Nanobody variants against a Pseudomonas immunity protein

The target was an immunity protein from Pseudomonas, possibly a single domain of it: MNSIYEIVTNEKPIDVILFLIGRTSIDHPKLDRLYSLSGWPHIDNMLLIELIESMRLSGLIASENGRYVKGPNWKAPQFMLEKKYTL

The starting nanobody, numbered sequentially like the target, was: QLQLVETGGGLVKPGGSLRLSCVVSGFISQYALLAWVRQAPGKELEWVSSIIRDWSDTLYEDSVKGRFTISTDNAKNTLYLQMSSLKPEDTAVYYCARFLDEGFEMAYWGQGTQVTVSS

Modelled complex:
Amino acid sequence: MNSIYEIVTNEKPIDVILFLIGRTSIDHPKLDRLYSLSGWPHIDNMLLIELIESMRLSGLIASENGRYVKGPNWKAPQFMLEKKYTL
Amino acid sequence: QLQLVETGGGLVKPGGSLRLSCVVSGFISQYALLAWVRQAPGKELEWVSSIIRDWSDTLYEDSVKGRFTISTDNAKNTLYLQMSSLKPEDTAVYYCARFLDEGFEMAYWGQGTQVTVSS
């Protein structure tokens, strides 16, 4: 059985965000905290903000009521399609 | 200062292939949104394909899906568009772009490369 923190640690941030938003909406503070608690050393909040903006501009995600949701171009990351993790 | 230079355009017959290149000079983030955009004579700019740098997946406009492939070579700071099964309606100037905002108004652009598909 796998945890969300295992996915955050193993997968690229863009794919993690697609996965989380595919399950539910999420706000930015919760997303930032998830990376802080996971000990992932290669993304800080400034880089996370830039990634989110690129994902919004590309239509992968959208903003609704202060939360991130699926955008019109949302697509499941490959690890979801392959069912790499058991939650 | 960000500069983008497109190459690889030319004249090709219907059904043919071309590979466009865009060399990026200057700093771009590992999460930058890069795109190919085209403009046919007398027409508006049309988004073709996008990639978020350092991502393994890509996005395409419906009419080019299965025919065009966007990719990056991060070691060479280069964006590619492999075009195959070309049609006369693909005739356009192709631009490489770094998007900063919605629409085309807040982007860094190259000078473009002409692709002509003609019998």

Every structure and outcome described here was computed, and none was confirmed by experiment.

W55Y, in the binder's CDR2, made predicted binding far weaker than that of the starting design. The tryptophan had lain against target I14, L18, L60 and K75 and formed a hydrogen bond to target D15. With tyrosine, the nanobody could not be placed reliably on the target, suggesting that the smaller ring was a poor substitute on this largely nonpolar patch. The starting design remained the incumbent, the best design so far.

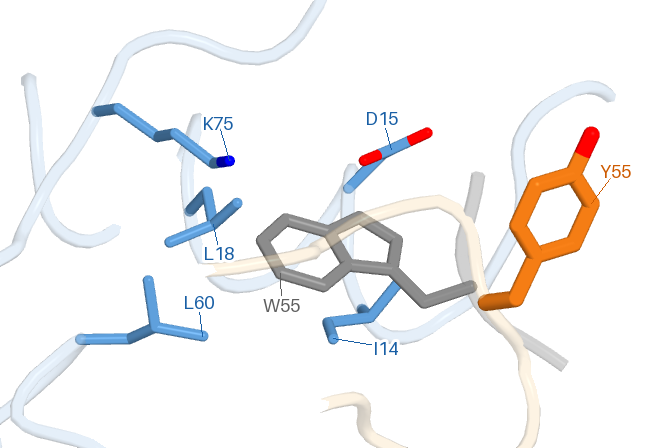
W55Y is shown with the old side chain in gray, the new one in orange, and target I14, D15, L18, L60 and K75 in blue. Throughout, dashed lines are the polar contacts of just the one model drawn; the text follows the consensus of the predictions, so the two can differ.

The A107S mutant, altered in CDR3, was expected to bind more avidly than the incumbent and took its place. Neither alanine nor serine kept a steady contact with the target. Elsewhere, binder D101 no longer sat close to target E53, so relief of repulsion between the two carboxylates may have contributed indirectly.

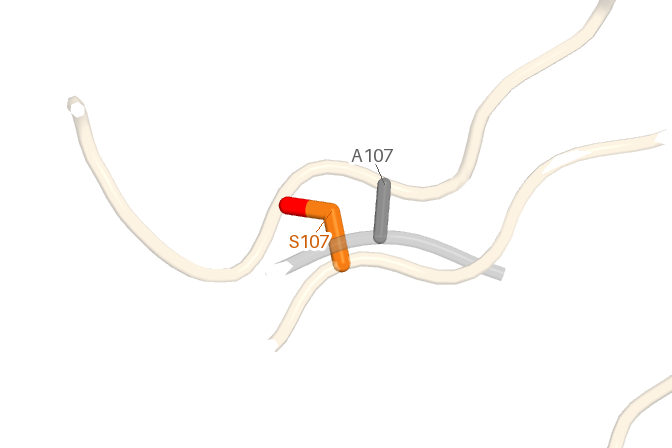
A107S is shown with no target residue near enough to be drawn.

The effect of W55Y, repeated on the S107 background, was to reduce predicted binding sharply, and it was discarded. The tyrosine lay against target K12, P13 and I14, giving up the tryptophan's contacts with D15, L18, L60 and K75. The disturbance spread along CDR2: binder I52 left target I14, and binder D54 lost its backbone hydrogen bond to target K12.

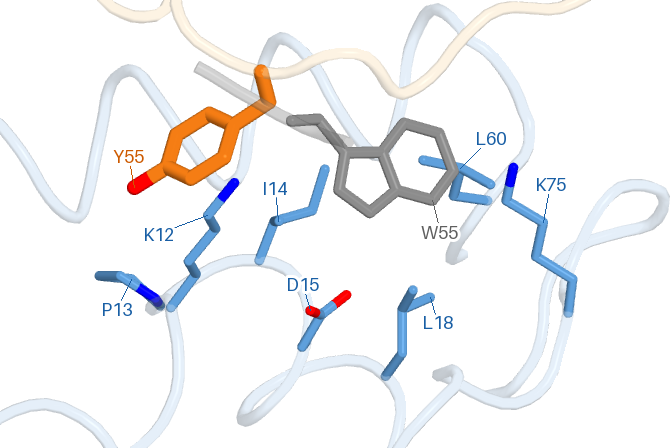
W55Y is shown with target K12, P13, I14, D15, L18, L60 and K75.

L100G, in CDR3, made modelled binding much weaker and was not kept. The leucine had only grazed target L57, yet the mutant had no dependable binding orientation. So slight a contact did not explain the loss; the leucine may have helped to hold the loop in shape.

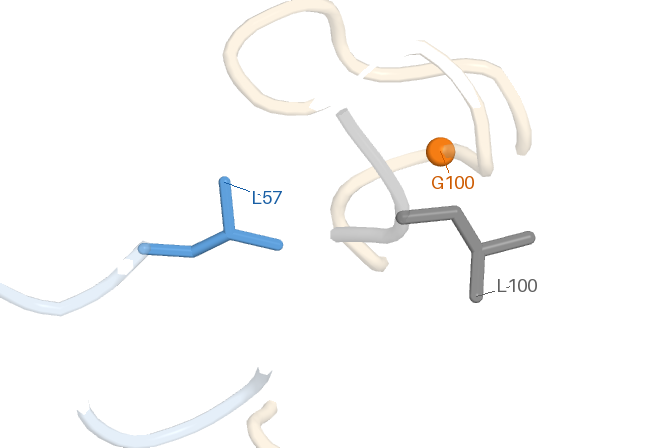
L100G is shown beside target L57.

The R98Y mutant was predicted to bind far less avidly than the incumbent. This CDR3 arginine had formed a salt bridge with E50 on a target helix. A neutral tyrosine could not replace that charge pairing, a likely reason why no credible complex emerged.

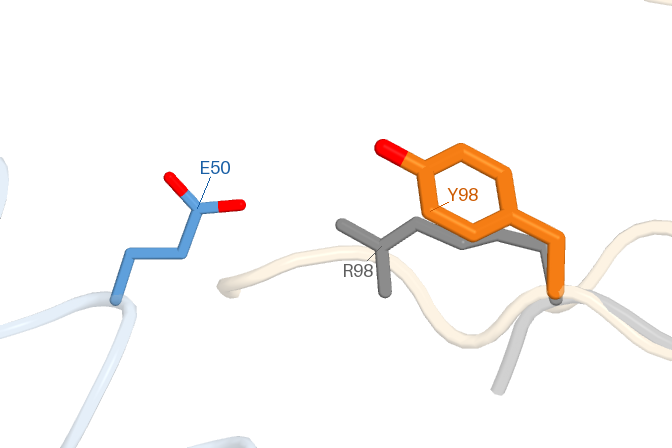
R98Y is shown beside target E50.

What L100D did was to cut predicted binding severely, leaving the incumbent in place. As with glycine, a light touch on target L57 gave way to an uncertain placement of the whole nanobody. The two results suggested that CDR3 needed nonpolar bulk here, perhaps for its own structure.

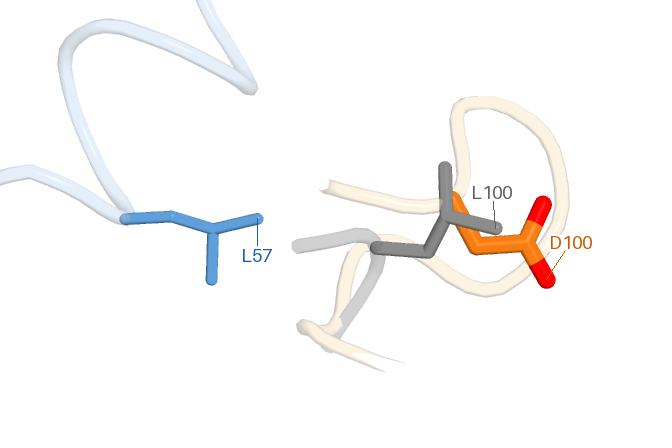
L100D is shown beside target L57.

F99I made predicted binding stronger and was carried forward with A107S. The CDR3 phenylalanine had scarcely reached target L57, whereas isoleucine packed against it. The smaller, branched side chain may have fitted the leucine more closely than a flat ring could.

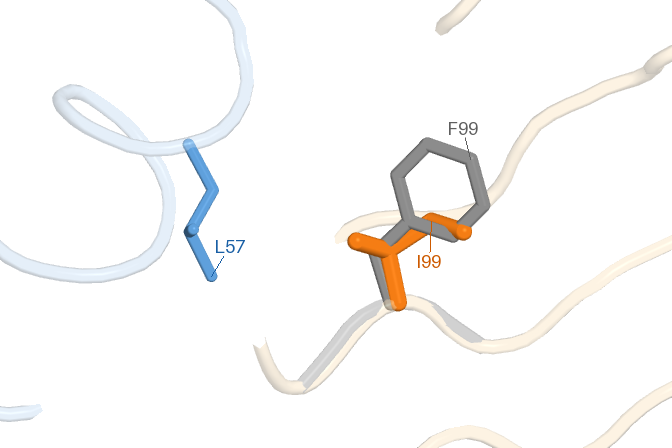
F99I is shown beside target L57.

The Y31N mutant was expected to bind much less tightly than the incumbent. This CDR1 tyrosine had rested on target I43, L47 and L51, with a backbone hydrogen bond to target S54. The mutant yielded no trustworthy complex, probably because a short, polar asparagine could not cover that hydrophobic surface.

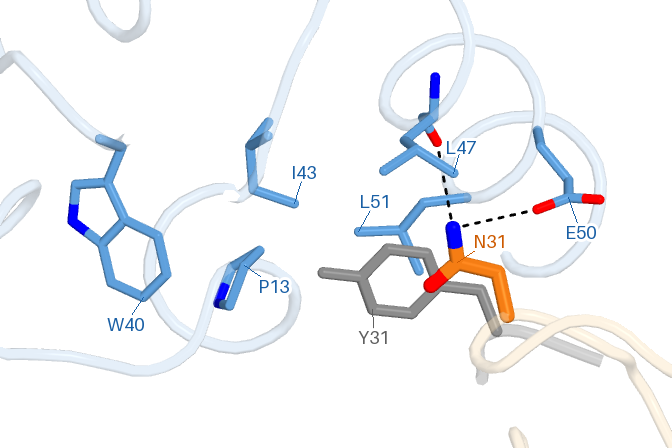
Y31N is shown with target P13, W40, I43, L47, E50 and L51.

The computed effect of D57F, in CDR2, was a large drop in binding, and it was rejected. The aspartate had lain against target K75 and formed a salt bridge with it. Phenylalanine contacted target I14, L18, L60 and K75, but binder W55 lost its packing on L18 and L60 and its hydrogen bond to D15. The new ring apparently competed for a patch that was already occupied, at the cost of a charge pair.

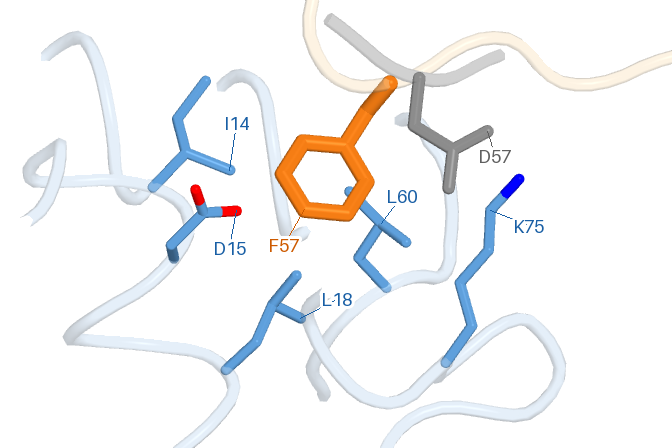
D57F is shown with target I14, D15, L18, L60 and K75.

T58G, also in CDR2, strengthened modelled binding and joined A107S and F99I in the incumbent. Glycine kept the threonine's backbone hydrogen bond to target K75. Meanwhile, binder W55 lost its contacts with target D15 and L18, and binder E102 came away from target L57. These losses did not explain the gain, although glycine may have let the loop adopt a less strained conformation.

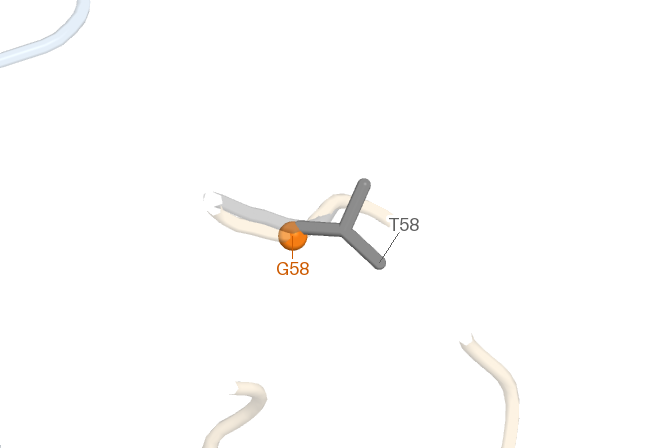
T58G is shown with no target residue within drawing distance.

The W55Y mutant of this new incumbent was predicted to bind less avidly than its parent. Tyrosine retained the packing on target I14 and made a hydrogen bond to D15, but lost target L60 and K75. The backbone bond from binder D54 to target K12 also disappeared. The penalty was smaller than on earlier backgrounds, yet the added hydrogen bond seemed not to repay what was lost.

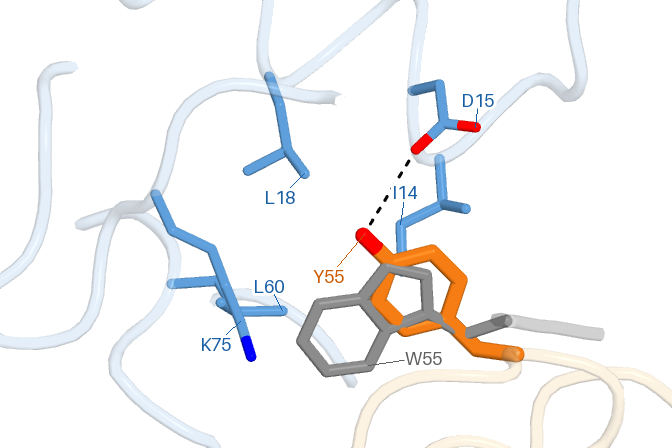
W55Y is shown with target I14, D15, L18, L60 and K75.

What W55M did was to lower predicted binding, so tryptophan stayed. Methionine preserved the contacts with target I14 and L60 but not K75, while binder E102 returned to target L57. Hydrophobic character alone appeared insufficient, and the breadth of the indole ring probably mattered too.

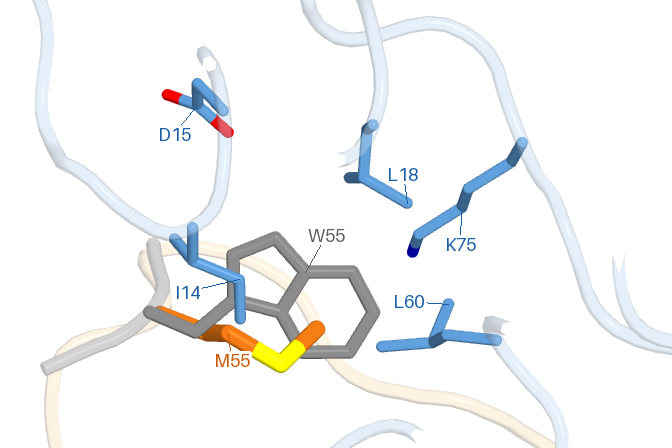
W55M is shown with target I14, D15, L18, L60 and K75.

L59Y, in CDR2, made computed binding far weaker and was dropped. The leucine had fitted against target S58, L60 and N73, and tyrosine kept only L60 and N73. Although binder E102 regained target L57, the backbone hydrogen bonds from binder D54 to target K12 and from binder G58 to target K75 were lost. The larger ring may have pushed the loop out of register.

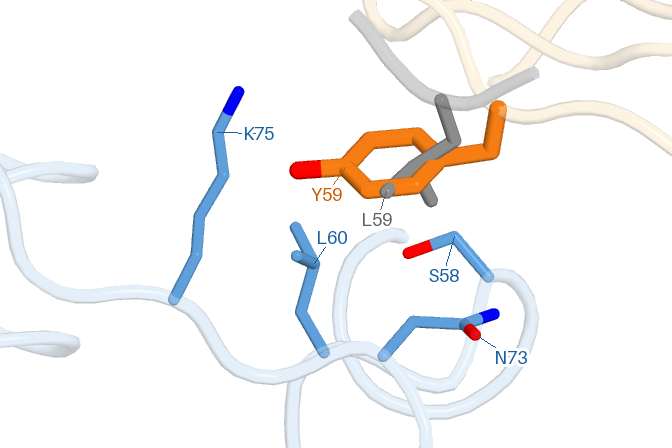
L59Y is shown with target S58, L60, N73 and K75.

The L33R mutant was expected to bind far more weakly than the incumbent. This CDR1 leucine had sat against S54, L57 and S58 on a target helix, and with arginine no reliable arrangement was found. A long, charged side chain was presumably hard to accommodate in that close fit.

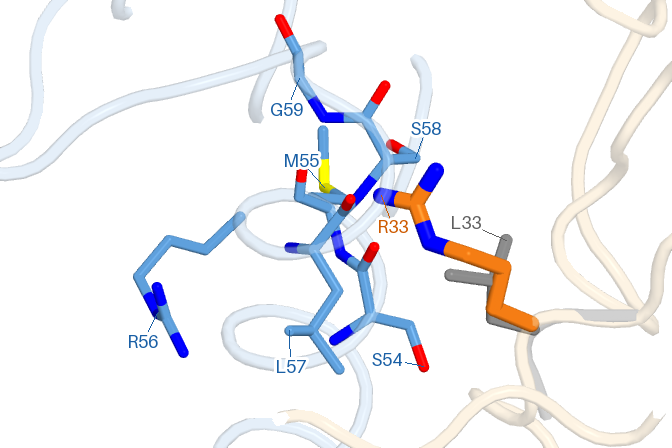
L33R is shown with target S54, M55, R56, L57, S58 and G59.

The effect of A32D, also in CDR1, was to reduce modelled binding greatly, and alanine was retained. It had only brushed target S54, but the mutant could not be positioned with any certainty. Aspartate may have been too large for the space, or repelled by nearby target E50.

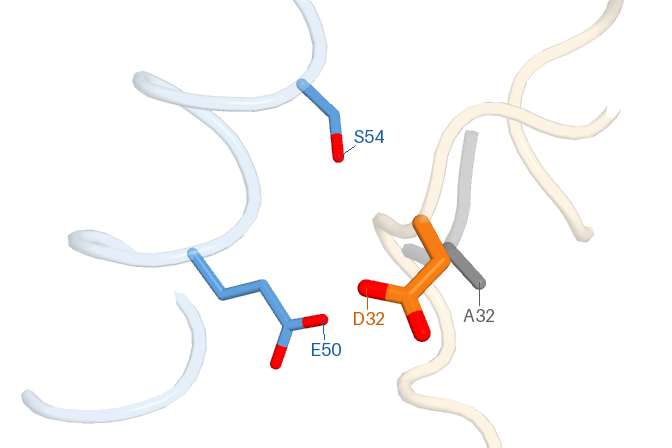
A32D is shown with target E50 and S54.

D101T, in CDR3, made predicted binding little different, and the incumbent stood. Aspartate and threonine each made only glancing contact with target L57, consistent with a peripheral position that tolerated either.

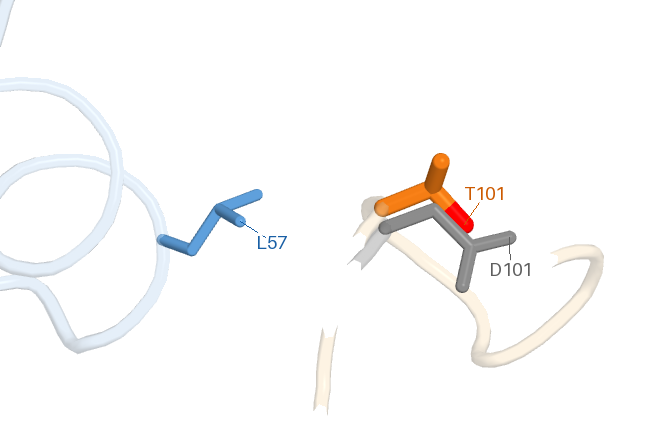
D101T is shown beside target L57.

The D54S mutant was predicted to bind less avidly than the incumbent and was not adopted. Both residues made the same backbone hydrogen bond from CDR2 to target K12, so the contacts did not account for the difference. Longer-range attraction between the aspartate and that lysine was one possible reason.

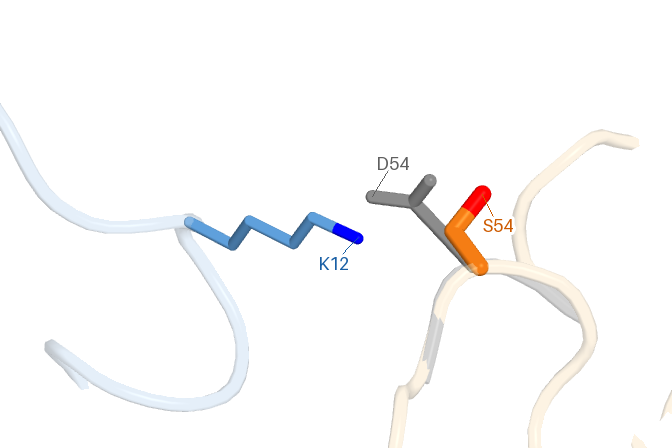
D54S is shown beside target K12.

The best design overall carried T58G, F99I and A107S, and was predicted to bind far more strongly than the starting nanobody, through a confidently modelled interface. Its sequence was: QLQLVETGGGLVKPGGSLRLSCVVSGFISQYALLAWVRQAPGKELEWVSSIIRDWSDGLYEDSVKGRFTISTDNAKNTLYLQMSSLKPEDTAVYYCARILDEGFEMSYWGQGTQVTVSS

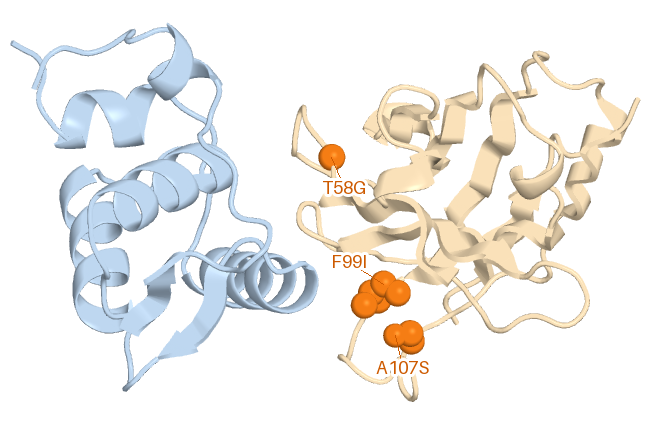
The whole final complex is shown with the target in pale blue, the binder in pale orange and the side chains that differ from the start as orange spheres.

The predictions favored a binder that covered the target's nonpolar surfaces with side chains of closely matched size. In CDR1, this meant an aromatic Y31 on target I43, L47 and L51, and an aliphatic L33 on target S54, L57 and S58. In CDR2, it meant the broad ring of W55 on target I14, L60 and K75, and a compact L59 on target S58, L60 and N73. Binder I52, never varied, added packing on target I14, L51, S54 and M55.

They also favored complementary charges, with binder R98 paired to target E50, binder D57 to target K75, and an aspartate at binder position 54 near target K12. Backbone hydrogen bonds at binder D54 and G58 tied down CDR2. The final model included a hydrogen bond from binder S29 to target E50 and a salt bridge from binder E102 to target R56, neither tested by mutation. Glycine at binder position 58, isoleucine at 99, leucine at 100 and serine at 107 were preferred, although none of them made a prominent side-chain contact in that model.

The changes to avoid in the binder, by these predictions, were shrinking Y31 or W55, putting charge at 32, 33 or 100, stripping the side chain from L100, neutralizing D54 or R98, and introducing aromatic rings at 57 or 59, where they disturbed the neighboring contacts of CDR2.